# Mutational analysis of a minibinder against a SpoU-type methyltransferase

The target was a tRNA/rRNA methyltransferase SpoU type domain-containing protein.

Target sequence: MRKLKTIEMTRLSIEAFKAAQKLPLVVVLDNVRSLYNVGSVFRSGDAFRIEALYLCGITATPPHAEIHKTALGGEDSVAWQYFSSAETAVETLQRNGYFVYAVEQVEGSCKLQKLNLHTETPAKGYAVVLGNEVKGVQQSVVDLCDGCLEIPQLGTKHSLNVSTTAGIVMWEFARQLLL

Starting binder sequence: QSLLERIRNGEAYSVFRRARRETLKFLAEEGRNVSAFQTPEGFAVFAELFARKDAGMSEAEFLRELRRYAQ

The two are predicted to dock like this:
């Protein structure tokens, strides 16, 4: 097996990215505190061509030097919008025909490995809500969502870093809907 | 235009969303497992039954069908 050199790899320009078919997934960041995490989510969003990133409440927005450090230009390709609250973002998505998941440890959650997106549904797209690094997704936001996704935790901790969670979830949606 | 298409396009979505939330809350308070409805497939099943209710299915029959799906 041989590693490919950078010049051998295909990549889109920003203009081509904006014109390309998007993964019908919006990612909602509910009060994410770390600029490092915000930028990392932008970078993953670029890699999987997500439809948009919704930045809610205290979540920082581009332009920001610390966001750029981890996003590495993903903040220029991935569409994004600010909302004063995650509740408003979720309700906007629902009004526009999206099925909205909270990503949280919730009674009756769908385990991510059992997610099936190859089904008839009136939803025209999907959204996932990722929560605060300390508090997770607020119960009031969970109650507004259409369902909940859970990544099973098999170790000594109950949760993952929010940017790691975003990458895992985006991969699974891309695997089922684009790849 | 079907109710499913109207829901997808945002028409009547607020009425449908409220009815679904309230109905699932009611079923959960009865002790039922509503997790089957909290998936894209279960969302579609609920929407289809809601359309039948809007078309004349009784409330009692609607709840009976939902309970059958939730087991």
């Amino acid at each position: 097996m041989r590693k490919l050199k950078t010049i051998e790899m295909t990549r889109l320009s920003i203009e081509a990215f904006k014109a390309a078919q998007k993964l019908p997934l919006v990612v909602v960041l509910d009060n994410v505190r770390s600029l490092y995490n915000v930028g990392s989510v932008f970078r993953s969003g670029d890699a999987f061509r997500i439809e948009a990133l919704y930045l809610c409440g205290i979540t920082a927005t581009p332009p920001h030097a610390e966001i750029h450090k981890t996003a590495l230009g993903g903040e220029d390709s991935v569409a994004w919008q600010y909302f004063s609250s995650a509740e408003t973002a979720v309700e906007t998505l629902q009004r526009n025909g999206y099925f909205v998941y909270a990503v949280e440890q919730v009674e009756g959650s769908c385990k991510l490995q059992k997610l099936n997106l190859h089904t008839e549904t009136p939803a025209k797209g999907y959204a996932v809500v990722l929560g605060n690094e300390v508090k997770g997704v607020q119960q009031s936001v969970v109650d507004l969502c259409d369902g909940c996704l859970e990544i099973p935790q098999l170790g000594t901790k109950h949760s993952l870093n929010v940017s790691t969670t975003a990458g895992i979830v985006m991969w699974e949606f891309a695997r089922q809907l684009l790849l | 235009q079907s109710l499913l298409e109207r829901i997808r396009n945002g028409e009547a979505y607020s009425v449908f969303r409220r009815a679904r939330r309230e109905t699932l809350k009611f079923l959960a308070e009865e002790g039922r497992n509503v997790s089957a409805f909290q998936t894209p497939e279960g969302f579609a099943v609920f929407a289809e039954l809601f359309a039948r209710k809007d078309a004349g299915m009784s409330e009692a029959e609607f709840l009976r069908e939902l309970r059958r799906y939730a087991q």

All structures and binding outcomes described here were predicted computationally, and none was measured.

## 1. Arg17His/Thr39Trp/Ala44Arg

In this mutant, predicted binding was weaker than in the starting design, which remained the working design. No reliable complex emerged. Binder Arg17 had formed a salt bridge with target Asp146, which a shorter, mostly neutral histidine would probably lose. Binder Thr39 and Ala44 had grazed the target, so larger residues there may also have caused crowding.

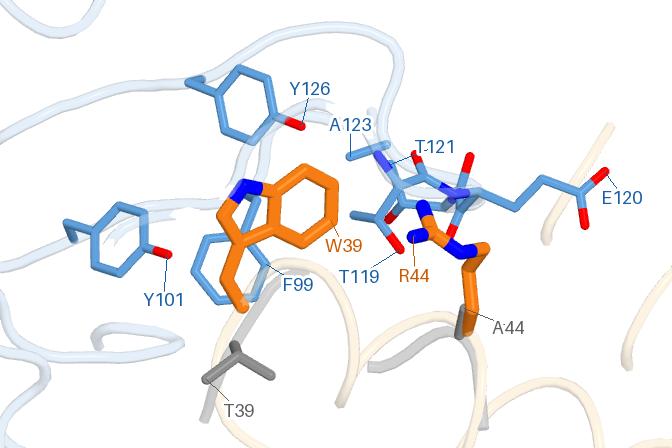
Thr39Trp and Ala44Arg overlaid on the earlier pose near target Phe99, Tyr101 and Thr121, with old side chains gray, new ones orange and target residues blue. In every panel, a dashed line is a polar contact in that particular model; some don't hold up in repeat predictions, and the text doesn't count them.

## 2. Arg8Leu/Ser35Asp/Pro40Gln

This mutant was expected to bind less avidly than the working design, and its placement was uncertain. Binder Pro40 had nestled among target Phe99, Tyr101, Thr121 and Tyr126, a largely aromatic patch that may suit a compact ring better than a polar glutamine. Binder Arg8 and Ser35 had also made contacts, leaving the cause unresolved.

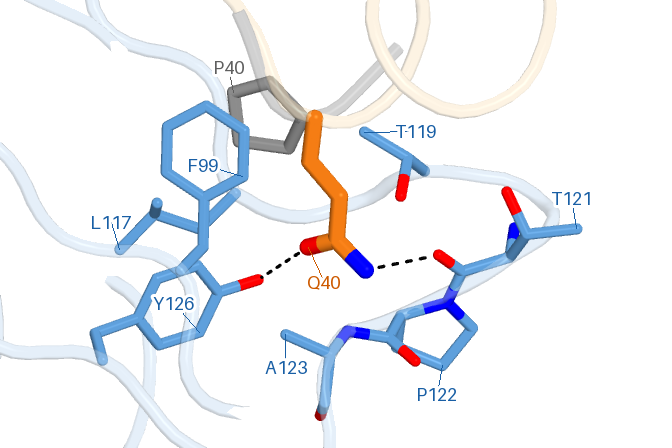
Pro40Gln among target Phe99, Thr121 and Tyr126.

## 3. Tyr13Asp/Arg18Glu/Glu41Gln

In terms of predicted binding, this combination was neither a gain nor a loss, and it was not retained. Binder position 13 lost its packing against target Gln94 and Arg95, while Gln41 preserved contact with target Thr119. New contacts from binder Gln38 to target Gly147 and Cys148 may have compensated.

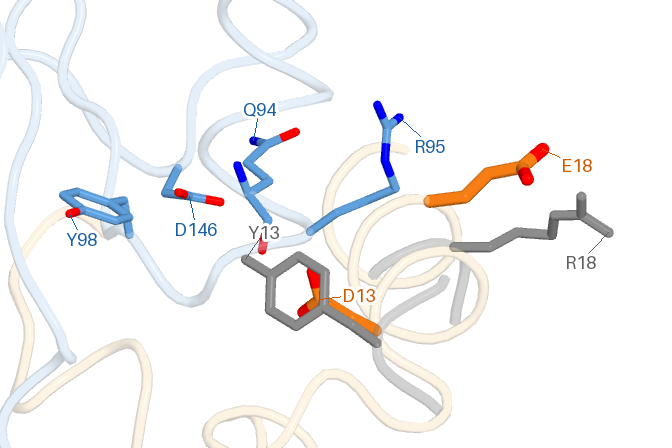
Tyr13Asp and Arg18Glu near target Gln94, Arg95 and Asp146.

## 4. Arg17Tyr/Ala36Phe/Phe43Leu

All told, this mutant was predicted to bind more weakly, and it found no convincing pose. Binder Phe43 had rested against target Phe99 and Pro122, where leucine would offer less surface and no aromatic ring. Its effect could not be separated from those of the other two mutations.

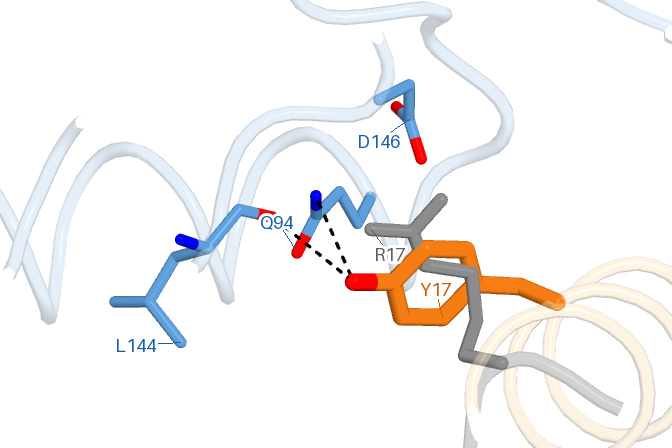
Arg17Tyr beside target Gln94, Leu144 and Asp146.

## 5. Arg20Tyr

Introducing Arg20Tyr greatly raised predicted binding, and this mutant became the working design. Arg20, in binder helix 2, had formed a salt bridge and a backbone hydrogen bond with target Asp146, whereas tyrosine only brushed target Phe99 and Asp146. These local contacts did not explain the gain. It may have been indirect, since binder Arg8 acquired a salt bridge with target Glu120 and binder Tyr13 settled against target Gly97.

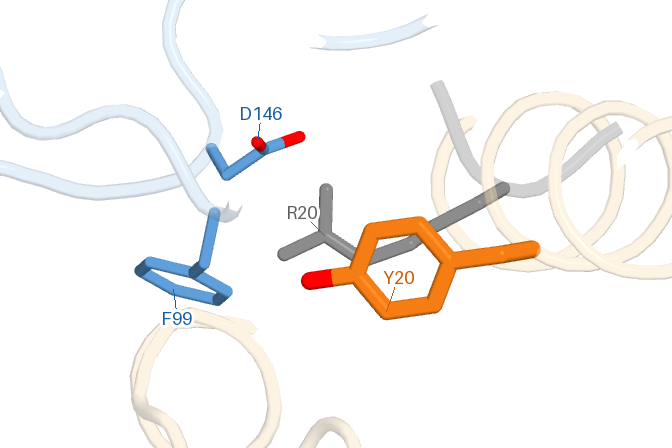
Arg20Tyr beside target Phe99 and Asp146.

## 6. Arg17Tyr/Phe26Leu/Glu41Gln

In this mutant, the modelled association was far stronger than in the working design, and all three mutations were carried forward. Binder Tyr17 packed against and hydrogen-bonded to target Gln94 and Asp146. Binder Arg21, one helical turn away, took over the Asp146 salt bridge and bonded to the backbone of target Asp143 and Cys145.

Binder Gln41 hydrogen-bonded to target Thr119 and the Asn116 backbone, while Leu26 stayed off the interface. The richer polar network plausibly drove the gain, although no single mutation could be credited, and Arg17Tyr had fared worse in the different setting of mutant 4.

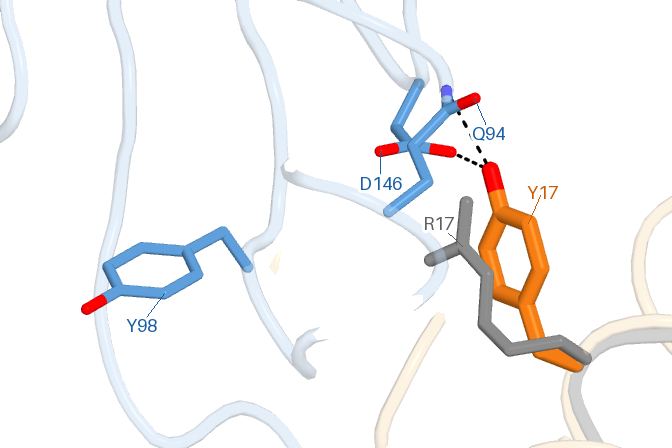
Arg17Tyr with target Gln94, Tyr98 and Asp146.

## 7. Ser14Gly/Ala19Ser/Arg64Ala

This mutant was expected to bind far less avidly than the working design and could not be placed reliably. None of the replaced binder residues had steadily touched the target, so contacts offered no explanation. Serine favors helices less than alanine does, and Ala19Ser may have unsettled binder helix 2.

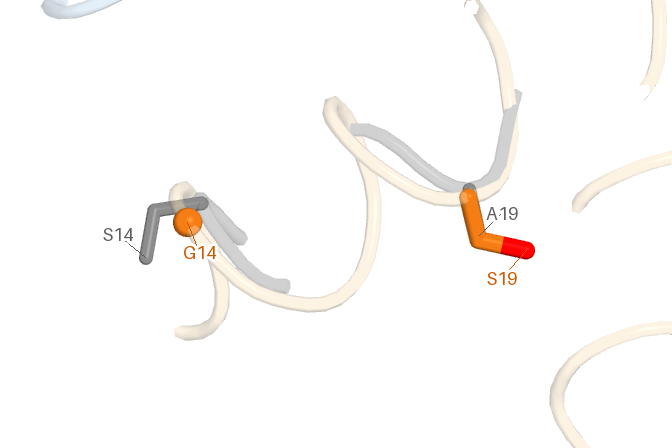
Ser14Gly and Ala19Ser overlaid on the earlier pose, with no target residue near enough to draw.

## 8. Tyr13Asn

For predicted binding, Tyr13Asn was a large step backward, leaving no well-defined complex. The binder's ring had lain against target Gly97 and Pro122, a surface that a small amide would probably cover poorly. Aspartate had been tolerated here in mutant 3, alongside other mutations, so the ring may have become important only after its contacts moved away from target Gln94 and Arg95.

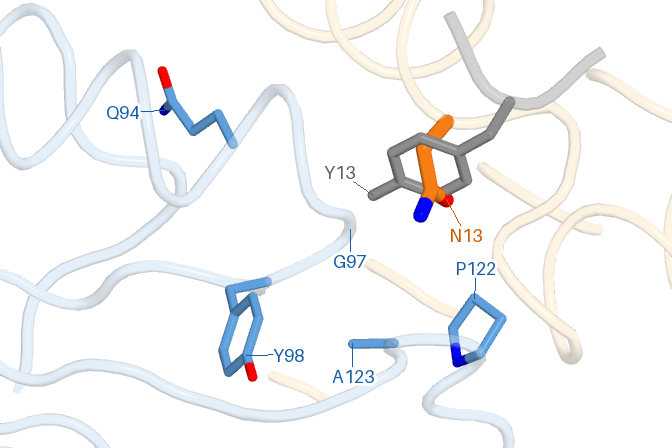
Tyr13Asn near target Gly97, Tyr98 and Pro122.

## 9. Ala47Arg/Asp54Lys/Phe62Tyr

Overall, this mutant was computed to bind much more weakly, with no dependable pose. Of the three binder residues, only Ala47 in helix 3 had contacted the target, at Pro122. A long, charged arginine may not have fitted there, though the other mutations could have disturbed the binder's fold.

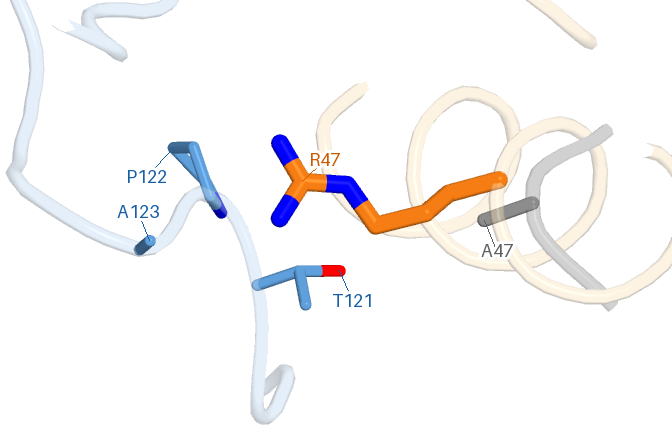
Ala47Arg beside target Thr121, Pro122 and Ala123.

## 10. Arg32Glu

Introducing Arg32Glu left predicted binding essentially intact, and the working design was unchanged. This binder loop position made no lasting target contact with either charge, which probably explained its tolerance. Contacts shifted around binder Pro40, Gln41 and Ala44 with little net effect.

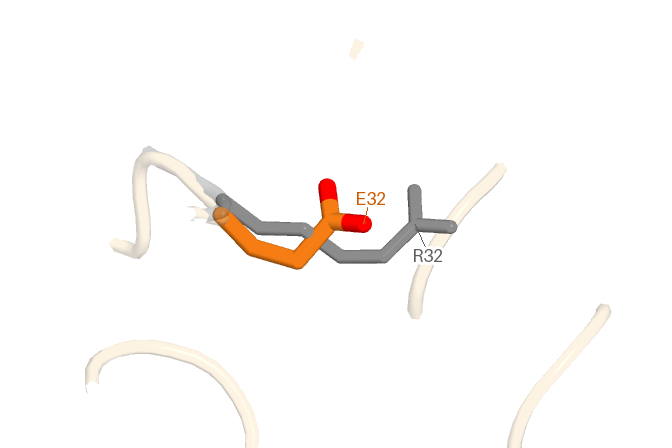
Arg32Glu, with no target residue close enough to show.

## 11. Ser14Gly/Ala28Arg/Arg64Ala

In this mutant, predicted binding was stronger, and it became the working design. None of the three binder positions steadily contacted the target before or after. Binder Pro40 regained packing against target Tyr126, but that had also happened in mutant 10 without benefit, so the gain remained unexplained. Because mutant 7 shared Ser14Gly and Arg64Ala, the comparison implicated Ala19Ser in that loss, unless Ala28Arg was strongly compensating here.

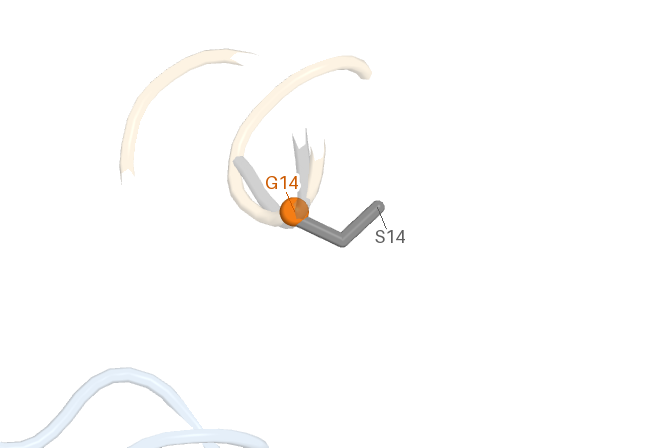
Ser14Gly, with no target residue within drawing range.

## 12. Phe16Leu/Tyr17Asn/Tyr20Asn

This mutant was expected to bind much less avidly than the working design. Binder Leu16 still touched target Pro122, and Asn17 still reached target Gln94 and Asp146, but Asn20 made no stable contact. Binder Arg21 also lost its hydrogen bonds to the backbone of target Asp143, Leu144 and Cys145. The aromatic residues of helix 2 may therefore have helped to position that arginine.

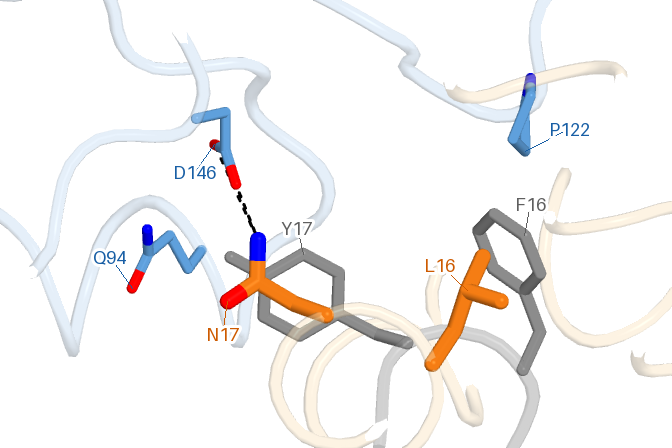
Tyr17Asn and Phe16Leu with target Gln94, Pro122 and Asp146.

## 13. Thr39Lys

In terms of computed binding, Thr39Lys was a major setback, and no credible complex formed. Thr39, in the binder loop just before Pro40, had only skimmed target Phe99. So light a contact did not account for the loss, although a long, charged lysine might fit poorly beside that aromatic surface or alter the loop's shape.

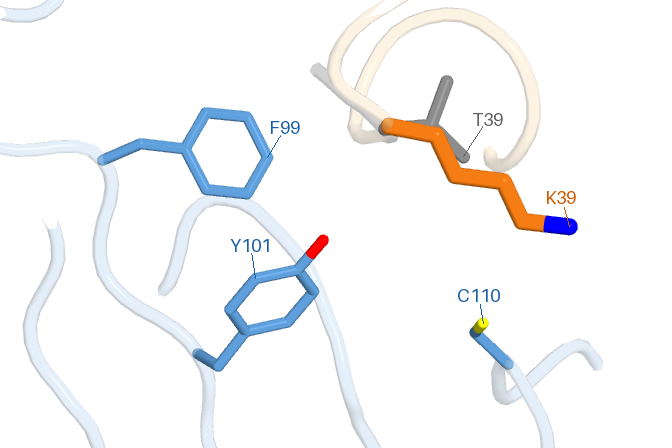
Thr39Lys overlaid on the earlier pose near target Phe99, Tyr101 and Cys110.

## 14. Tyr20Arg/Arg21Thr/Ala47Met

Taken together, these mutations gave far weaker predicted binding, and the binder shifted on the target. Binder Thr21, presumably too short, lost the arginine's backbone hydrogen bonds and its salt bridge with target Asp146. Binder Arg20 formed its own bridge to Asp146 and Met47 kept contact with target Pro122, but neither rescued the design. As in mutant 5, a salt bridge from position 20 appeared to be of limited value.

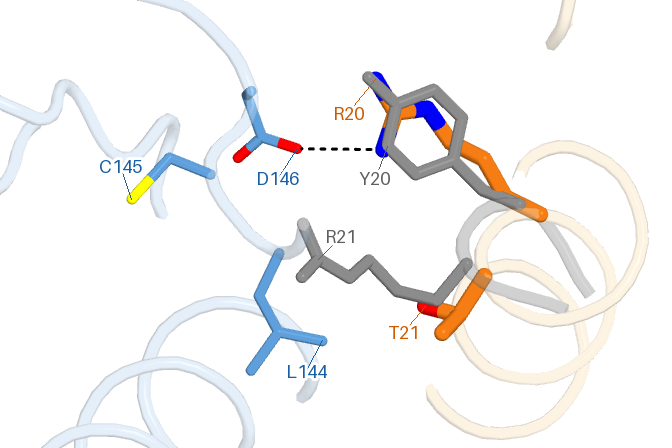
Arg21Thr and Tyr20Arg near target Leu144, Cys145 and Asp146, with the old binder overlaid on the new pose.

## 15. Tyr17Lys/Tyr20Arg/Gln41Glu

Introducing these mutations sharply lowered predicted binding. Binder Lys17 lost the tyrosine's hydrogen bonds to target Gln94 and Asp146, and Glu41 lost those to target Asn116 and Thr119. The pose moved, taking binder Tyr13 and Phe16 off target Pro122. Extra positive charge near target Asp146 thus seemed a poor substitute for the tyrosines, although Gln41Glu may have contributed.

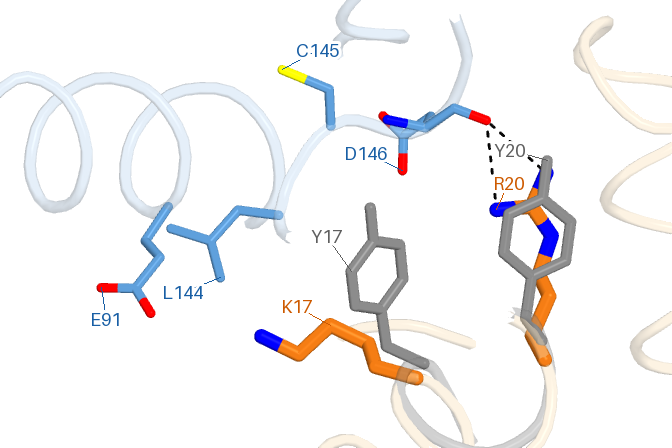
Tyr17Lys and Tyr20Arg near target Glu91, Leu144 and Asp146, with the old binder superposed on the new pose.

## 16. Ser35Asp

In the Ser35Asp mutant, the modelled association was far weaker than in the working design. The binder's loop serine had lightly touched target Gly108, whereas aspartate made no persistent contact, and binder Gln41 lost its hold on target Thr119. A carboxylate may have been unwelcome near target Glu107, but the visible changes were small for so large a loss.

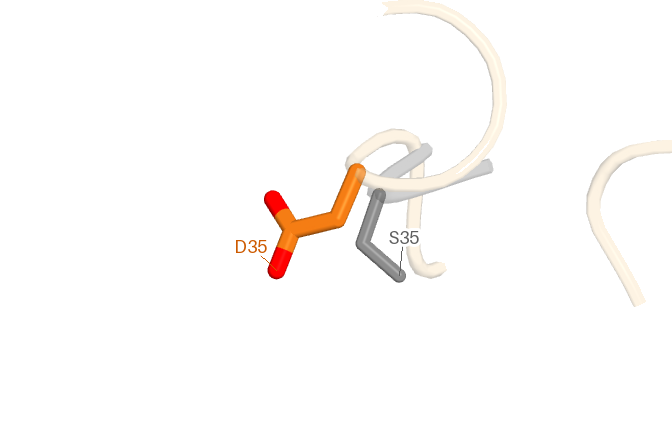
Ser35Asp, with the old binder overlaid on the new pose and no target residue near enough to draw.

## 17. Tyr13Trp/Tyr17Asn/Gln38Thr

This mutant was expected to bind far less avidly than the working design, and its pose was unresolved. All three binder positions had been engaged: Tyr13 with target Gly97 and Pro122, Tyr17 with target Gln94 and Asp146, and Gln38 with Asp146. Tryptophan may have been too bulky, or the other replacements too short. Tyr17Asn had also accompanied the loss in mutant 12, but was never tested alone.

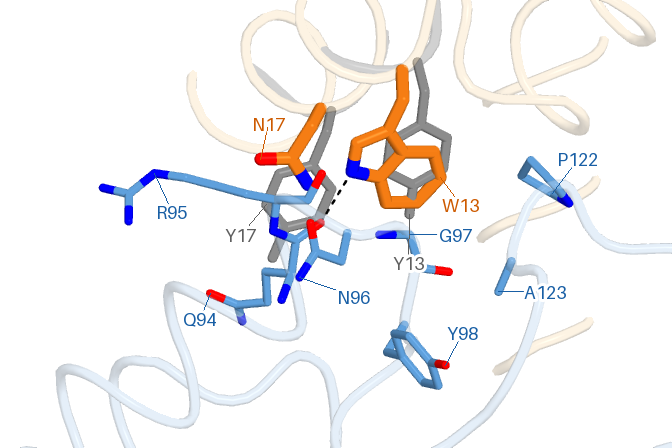
Tyr13Trp and Tyr17Asn near target Gln94, Gly97 and Pro122.

## The final design and the target's preferences

The best design was mutant 11, which carried Ser14Gly/Arg17Tyr/Arg20Tyr/Phe26Leu/Ala28Arg/Glu41Gln/Arg64Ala. It was predicted to bind far better than the starting design, through a confidently modelled interface.

Final binder sequence: QSLLERIRNGEAYGVFYRAYRETLKLLREEGRNVSAFQTPQGFAVFAELFARKDAGMSEAEFLAELRRYAQ

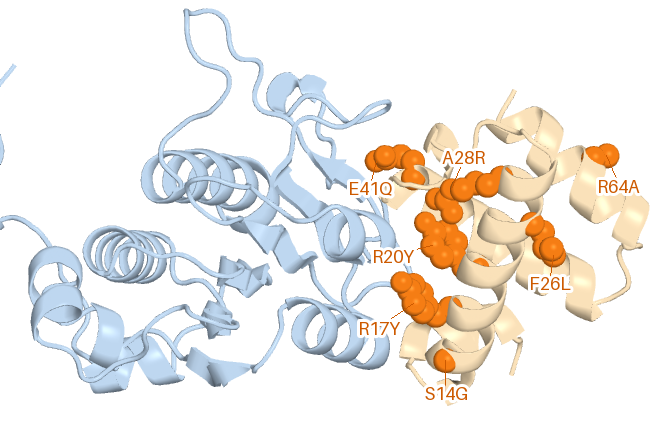
The final complex, with the target pale blue, the binder pale orange and side chains that differ from the start as orange spheres.

The predictions favored a binder that surrounded target Pro122 with aromatic and aliphatic side chains, here Ile7, Tyr13, Phe16, Phe43 and a small Ala47, while binder Pro40 lay against target Tyr101 and Tyr126. Around target Asp146, they favored binder Tyr17 for combined packing and hydrogen bonding, Gln38 for packing, and Arg21 for reaching both the carboxylate and the nearby backbone. Tyrosine was preferred to arginine at binder position 20 despite its sparse contacts, and the amide of binder Gln41 linked to target Asn116 and Thr119.

The clearest mutations to avoid, each unfavorable alone in the predictions, were asparagine at binder position 13 once its ring lay on target Pro122, aspartate at 35 and lysine at 39. Combined mutations also argued, less directly, against shortening binder Arg21, removing the aromatic residues of helix 2, enlarging Ala47 or placing serine at position 19.